# Stepwise mutation of a minibinder against a cyclic nucleotide-binding domain-containing protein

The target was a bacterial cyclic nucleotide-binding domain-containing protein.

Target sequence: MFLEHFTNLSFFQGFTPKQIEEISPILDLVPCEKNIVIFEQNQRTDYLYILEEGEVVILYKPYDGPALVVARIHPGGVFGWSAALGREVYTSGALALEASRTIRMRKDALQQFCSQHPETGKILLERLASVISERLKNTYSEVLNILTNGLDSNEDCWRRMDKL

Starting minibinder: MKKSDDKWSKKFRILLEAVDIPEELLKEILTILIKKKEKKEDDDDAKKKLKKVIEKQIPVVEELEDENSDEAKEIIAELKSWIEILDKQ

Co-folded model of the target and the binder:
């Protein structure tokens, strides 16, 4: 059991050791090498992910051209929530930009956990909601910056993966 | 009721939908701007496309309002603010 790893993660700050012990059976630790595709755009959904270490980019390919960077995920961030929404496929890809370590949960395992452990489940869902709401604020800032500056600036409009 | 705290699970799912809408909109915005550059479209044509895709999201967010009204109201306010920015340019 890797309780020690989870208790040191910022995502689990404020969780008791008993709560982390209850959650740990539904958590899967997955290391990713630099440039590994975690999931592809249009891949069938299975997992929700938390980034523990490294950096992940969310990639969108609207046509047969370059992939566009939609978001950068830093440690503590959550991604792949198309699975938690019950969508059939991921609407973007996710790629490890650096050597990374992720924590993932199957969408049905999270539902099942919240049924079996309603008090810890509520706390887990509250933490996920808090992290995801912060991502929403970041998206607002990105759109605002683009609309304010992007029509006149060619370089700010180009978020191409091949330019990283 | 059903087998657990279904209200909290529903609230979480609705929050995910609310967060997903601006991210999907960002994808559409980036797509419009890349195509504008590739096709050398004028700014007014790009602004019309941007305004249209942003306006389209308002009724989608309004369908969520009953269960996550604070977040849905915030998103609608941001969408309207973005339309105003485009109208001033």

All structures and binding effects described here are computed predictions, not experimental findings.

## 1. Positions 13 and 19

The predicted effect of R to E at position 13 and V to W at position 19 was detrimental, so the starting design remained the incumbent, the best so far. In the binder's first helix, V19 had nestled against target W81, I132 and L136, whereas tryptophan lay against L136, K137 and Y140. Binder F12, L15 and L16 each lost hydrophobic contact, suggesting that the ring was too bulky. Position 13 only grazed target L85 throughout.

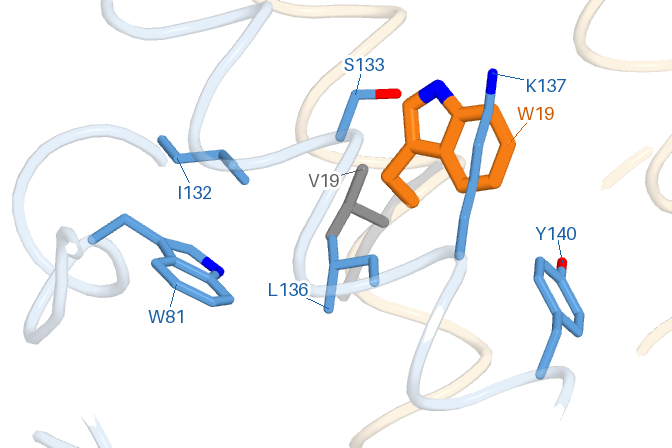
V to W at position 19 near target W81, I132, L136 and Y140, with the old side chain gray, the new one orange and target residues blue. The close-ups each come from a single predicted structure, whose polar contacts are dashed; only those that persist from model to model count as bonds in the text.

## 2. Positions 27 and 38

With K to G at position 27 and E to Q at position 38, the binder was predicted to bind worse, and the incumbent stayed. Binder K27 had laid its hydrocarbon stem along target Y60 and V70 and hydrogen-bonded to T91 and S92. Glycine could do neither, and it also tends to destabilize helices. Glutamine lost the hydrogen bond from binder E38 to target Y63, so either mutation could have been responsible.

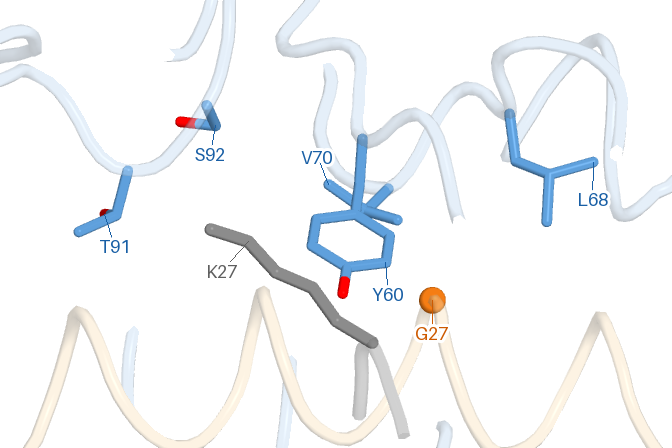
K to G at position 27, with target Y60, V70, T91 and S92.

## 3. Positions 12 and 20

The mutant with F to I at position 12 and D to L at position 20 was expected to bind far less avidly than the incumbent and was dropped. Binder F12 had spanned target L125, L128, A129 and I132, while the smaller isoleucine reached only L125. Leucine at position 20 touched target W81 and L85 but could not reproduce aspartate's hydrogen bond to W81 or salt bridge with R87.

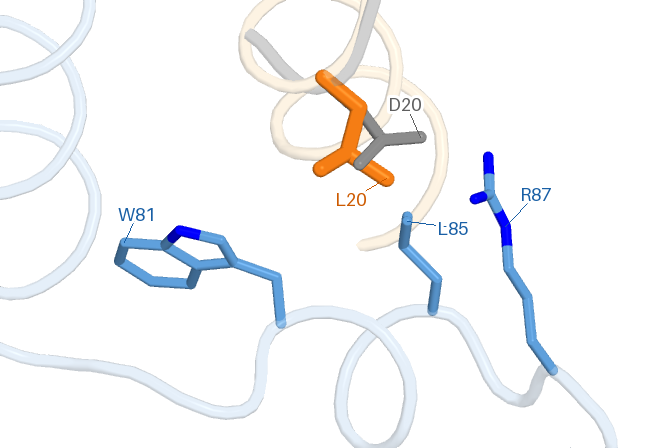
D to L at position 20, with target W81, L85 and R87.

## 4. Positions 15 and 78

For L to Y at position 15 with E to I at position 78, predicted binding deteriorated, and neither was kept. Tyrosine retained contact with target A129 and added a hydrogen bond to S133, but binder F12 and P22 lost target I132 and L136, respectively. The ring may have crowded that target helix. In the binder's third helix, position 78 touched target Y140 with either side chain.

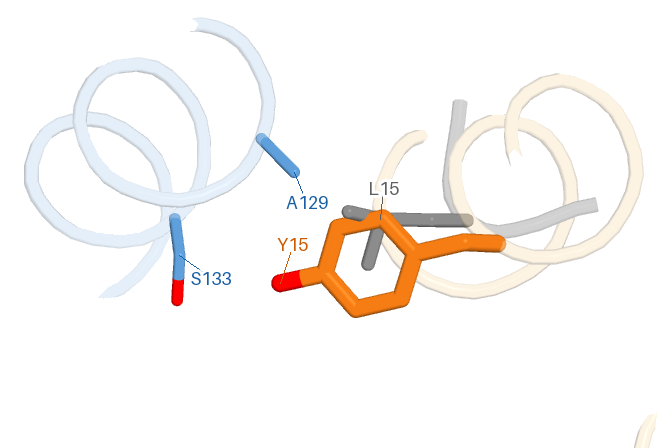
L to Y at position 15, with target A129 and S133.

## 5. Positions 15 and 34

The variant assessed next carried L to V at position 15 and I to L at position 34, and its predicted binding was stronger, making it the incumbent. Valine reached target I132 and S133 as well as A129, suggesting that a compact side chain sat more snugly here. Binder L34 kept target Y63 and W158 and exchanged L68 for P66. Binder W8 also gained contacts with target A84 and L110, and the credit could not be apportioned.

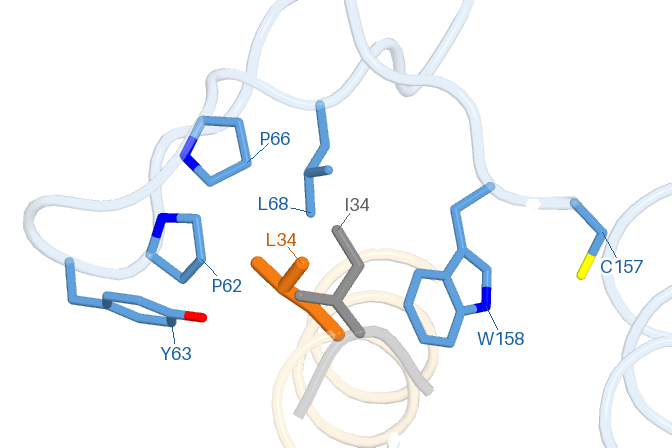
I to L at position 34, with target Y63, P66, L68 and W158.

## 6. Positions 30 and 33

The modelled effect of L to I at position 30 and L to K at position 33 was strongly detrimental, and both were discarded. Position 30 shifted from target L68 and I146 to W158. Lysine at position 33 left W158 for target L151 and the S153 backbone, while binder L34 lost target P66 and W158. The new hydrogen bond to S153 apparently did not compensate for the disturbed hydrophobic cluster.

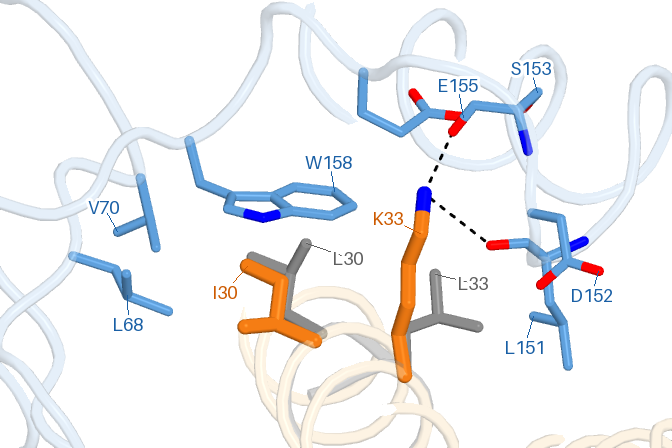
L to K at position 33 and L to I at position 30, with target L68, L151, S153 and W158.

## 7. Positions 19, 31 and 35

With V to S at position 19, T to N at position 31 and K to L at position 35, the binder was predicted to bind far worse, leaving the incumbent in place. Serine only brushed the target W81, I132 and L136 patch that valine had covered. Asparagine preserved contact with target P62, but leucine lost lysine's contact with target Y63. This step alone could not show which loss mattered.

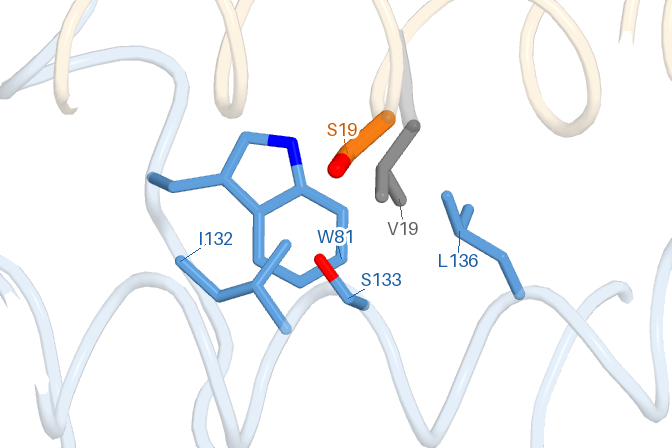
V to S at position 19, with target W81, I132, S133 and L136.

## 8. Positions 7 and 86

The mutant with K to Q at position 7 and L to E at position 86 was expected to bind much less avidly and was set aside. Binder K7 had touched target Q111 and S115, and binder L86, in the third helix, had rested on target L147. Neither replacement held a steady contact. A carboxylate is a poor partner for leucine, making position 86 a plausible but unproven culprit.

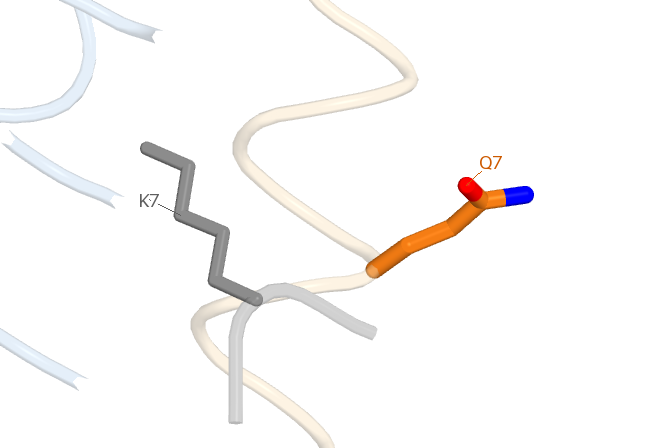
K to Q at position 7, with the old binder laid onto the new pose and no target residue close enough to draw.

## 9. Positions 7 and 8

For K to Y at position 7 with W to S at position 8, predicted binding persisted about unchanged, and the incumbent stood. Tyrosine made no lasting contact. Binder W8 had touched target A84, L110, Q111 and L125, whereas serine met only K122. Binder R13 gained a hydrogen bond to the target L85 backbone, possibly offsetting this. Neither K7 nor W8 appeared essential, which strengthened the suspicion about position 86.

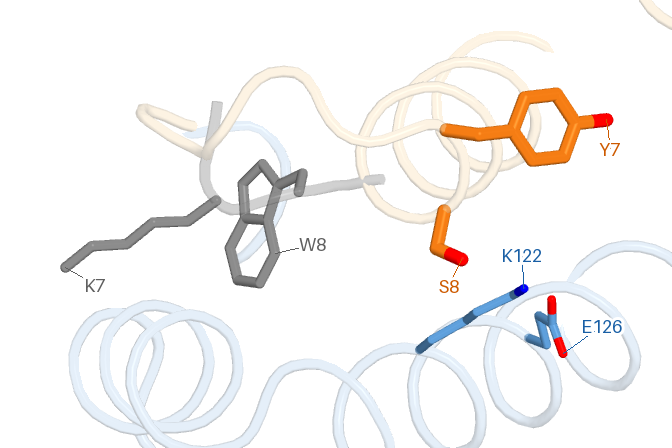
W to S at position 8 and K to Y at position 7, with target K122 and E126 and the old binder laid onto the new pose.

## 10. Positions 8, 64 and 75

This variant combined W to E at position 8, L to V at position 64 and I to L at position 75, and its computed binding was stronger, so it became the incumbent. Binder E8 traded tryptophan's contacts for target K122, a complementary charge, although no salt bridge was seen. Binder L75 settled against target Y140, which isoleucine had only skimmed. Loop position 64 had no steady target contact before or after. No mutation could be credited individually.

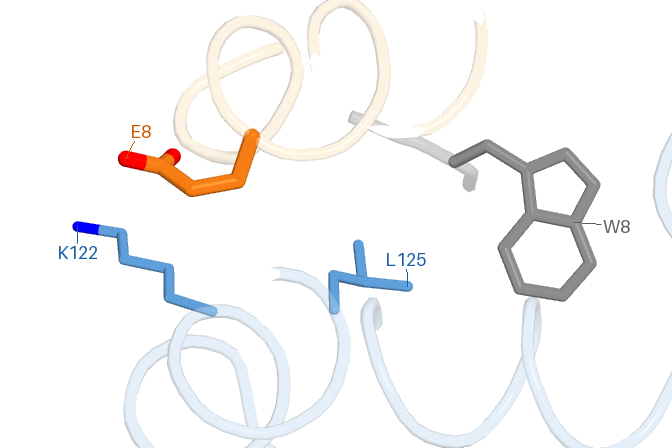
W to E at position 8, with target K122 and L125 and the old binder laid onto the new pose.

## 11. Positions 16 and 22

The predicted effect of L to G at position 16 and P to M at position 22 was roughly neutral, and neither was adopted. Glycine surrendered most of leucine's contact with target W81, A84, L85 and I132. Methionine extended proline's contact with target Y140 to L136, T139 and V143, and replaced a residue that strains helices. A loss and a gain may have cancelled.

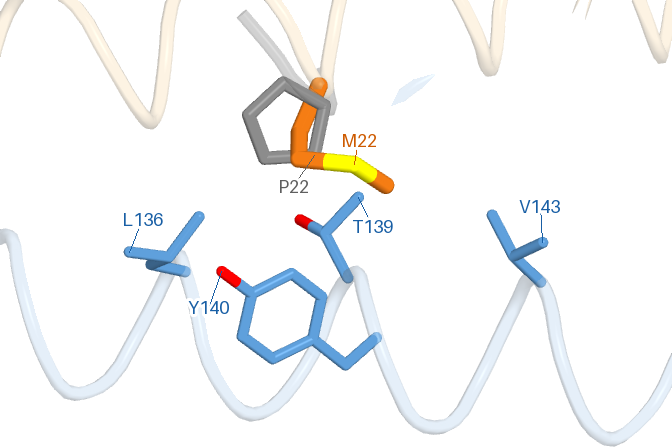
P to M at position 22, with target L136, T139, Y140 and V143.

## 12. Positions 34 and 50

With L to R at position 34 and L to M at position 50, the binder was predicted to bind far worse, and both were rejected. Arginine formed a salt bridge with target D64 and touched P66 and W158, but gave up Y63 and L68. Methionine, in the second helix, made firmer contact with target L151. An exposed salt bridge may have been poor compensation for the lost hydrophobic packing.

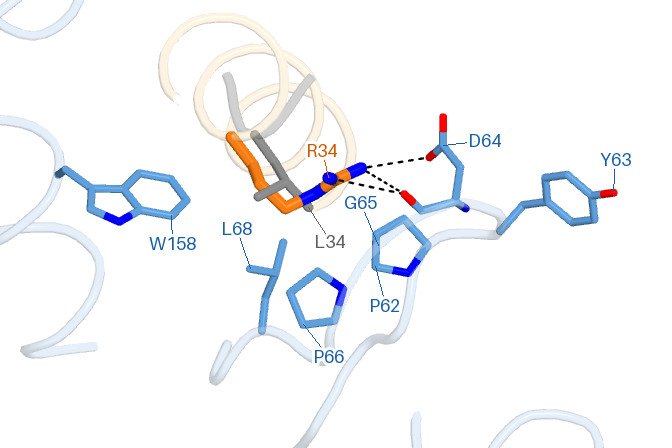
L to R at position 34, with target Y63, D64, P66, L68 and W158.

## 13. Positions 9, 19 and 49

The mutant with S to A at position 9, V to S at position 19 and K to R at position 49 was expected to bind far less avidly and was not kept. Serine at position 19 retained target W81 but lost I132 and L136. Position 9 still only grazed target L125, and position 49 remained without steady contact. These modest changes did not clearly explain so large a decline.

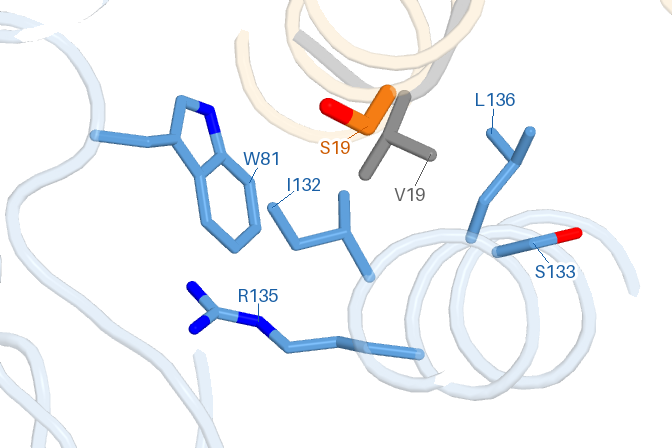
V to S at position 19, with target W81, I132, R135 and L136.

## 14. Positions 9, 31 and 85

For S to W at position 9, T to L at position 31 and I to R at position 85, predicted binding deteriorated sharply, and the incumbent remained. Tryptophan gained target L110, Q111 and L125, and leucine added target Y63 to P62. However, arginine lost the contact between binder I85 and target L147, and binder E24 lost its hydrogen bond to target T91. As in step 8, introducing charge near L147 coincided with a large decline.

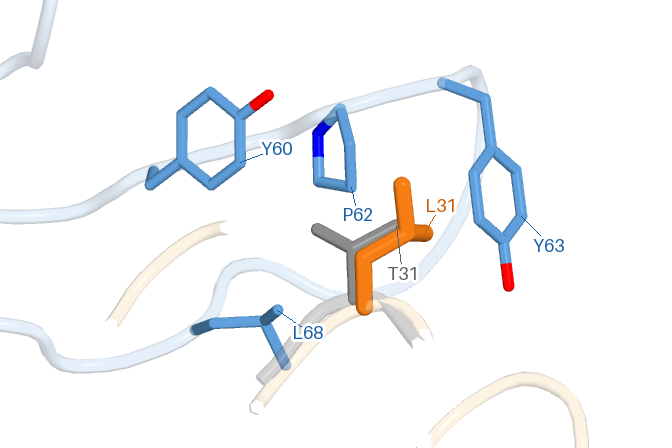
T to L at position 31, with target Y60, P62, Y63 and L68.

## 15. Positions 8, 30 and 46

The next variant carried E to F at position 8, L to F at position 30 and A to R at position 46, and its modelled binding was far weaker, so it was dropped. Position 8 moved from target K122 to L125, and position 30 from target R159 to L68 and I146. Position 46 stayed marginal to target L151. Neighboring binder K27 and I29 lost target V70 and V143, respectively, hinting, with step 6, that position 30 was sensitive to shape.

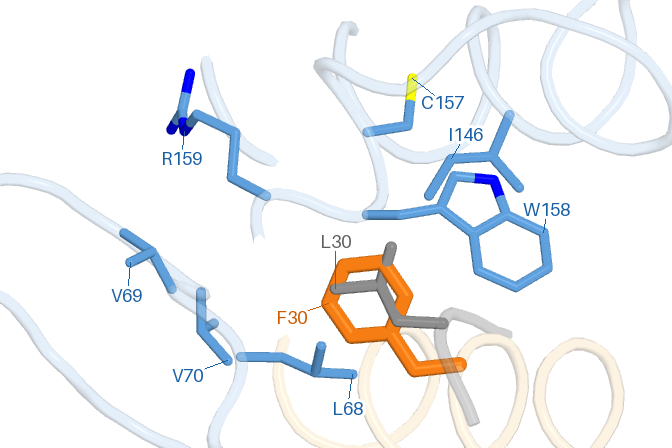
L to F at position 30, with target L68, I146, W158 and R159.

## 16. Positions 2 and 22

The predicted effect of K to I at position 2 and P to M at position 22 was favorable, and this design became the incumbent. In the binder's N-terminal loop, isoleucine reached target L110, Q111 and L125, where lysine had made no steady contact. Methionine again added target L136 and T139 to Y140, this time with binder L16 retained. Both plausibly buried more hydrophobic surface, and binder E74 also gained a salt bridge with target K137.

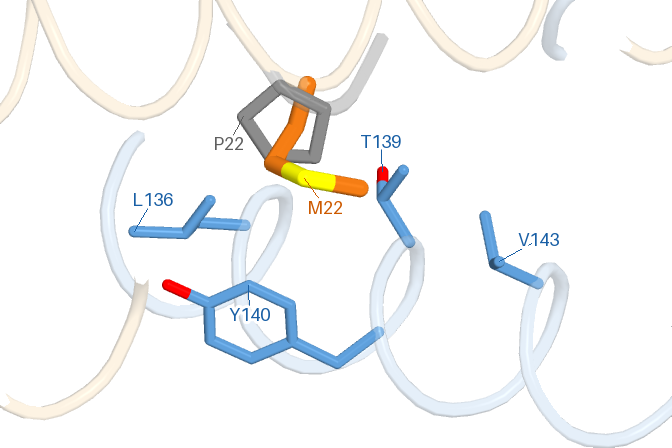
P to M at position 22, with target L136, T139, Y140 and V143.

## 17. Positions 19 and 31

With V to S at position 19 and T to N at position 31, the binder was predicted to bind about equally well, and the incumbent was retained. Serine again kept target W81 while losing I132 and L136, and asparagine kept target P62. Binder K35 exchanged target Y63 for a salt bridge with D64. Serine was thus tolerable here, so the declines in steps 7 and 13 may have reflected the accompanying mutations or the earlier backgrounds, which lacked binder I2 and M22.

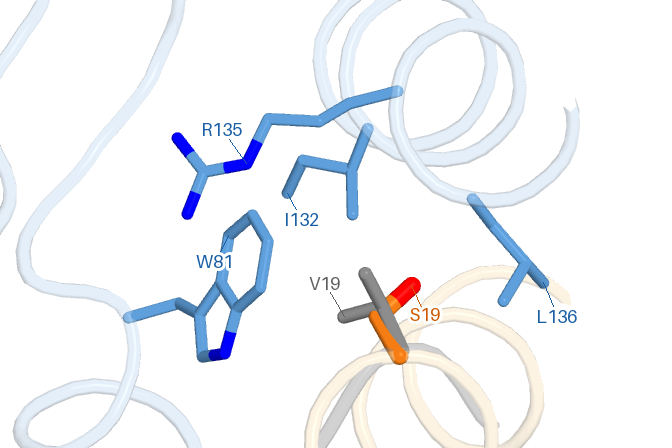
V to S at position 19, with target W81, I132, R135 and L136.

## 18. Positions 29 and 68

The mutant with I to M at position 29 and N to L at position 68 was expected to bind less avidly and was discarded. Methionine added target I146 and L147 to V143, while the binder's loop position 68 had no steady contact either way. Binder E74 and E78 both lost target Y140, and E74 lost its salt bridge with target K137. The longer side chain may have displaced the third helix.

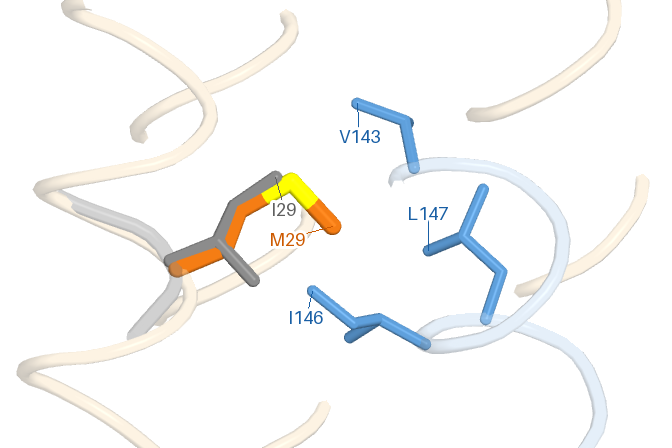
I to M at position 29, with target V143, I146 and L147.

## The final design and what the target wanted

The best design came from step 16 and was predicted to bind far better than the start, with a confidently modelled interface. It carried I2, E8, V15, M22, L34, V64 and L75.

Final sequence: MIKSDDKESKKFRIVLEAVDIMEELLKEILTILLKKKEKKEDDDDAKKKLKKVIEKQIPVVEEVEDENSDEAKELIAELKSWIEILDKQ

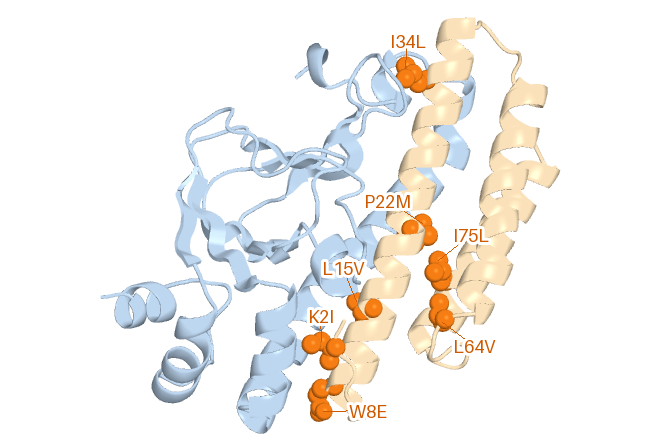
The final complex, with the target pale blue, the binder pale orange and side chains that differ from the start as orange spheres.

The predictions favored a well-fitted hydrophobic face along the binder's first helix, although mutations always came in groups and individual preferences remained inferences. Binder F12, V15, L16, V19 and M22 covered the target surface formed by W81, L85 and L125 through Y140, with I2 extending it to L110. Compact side chains suited positions 15 and 19, and flexible methionine suited position 22. Leucines at binder positions 30 and 34 lay against target W158, and in the third helix, L75, W82 and L86 covered target Y140 and L147.

The favored polar contacts paired binder D20 with target R87, E23 with R135, K27 with T91 and S92, E38 with Y63, and E74 with K137.

The predictions argued against large rings at binder positions 15, 19 and 30, against new charges at 33, 34, 85 and 86, and against removing the polar groups at 20 and 27. Added contacts often accompanied weaker predicted binding when established ones were lost elsewhere.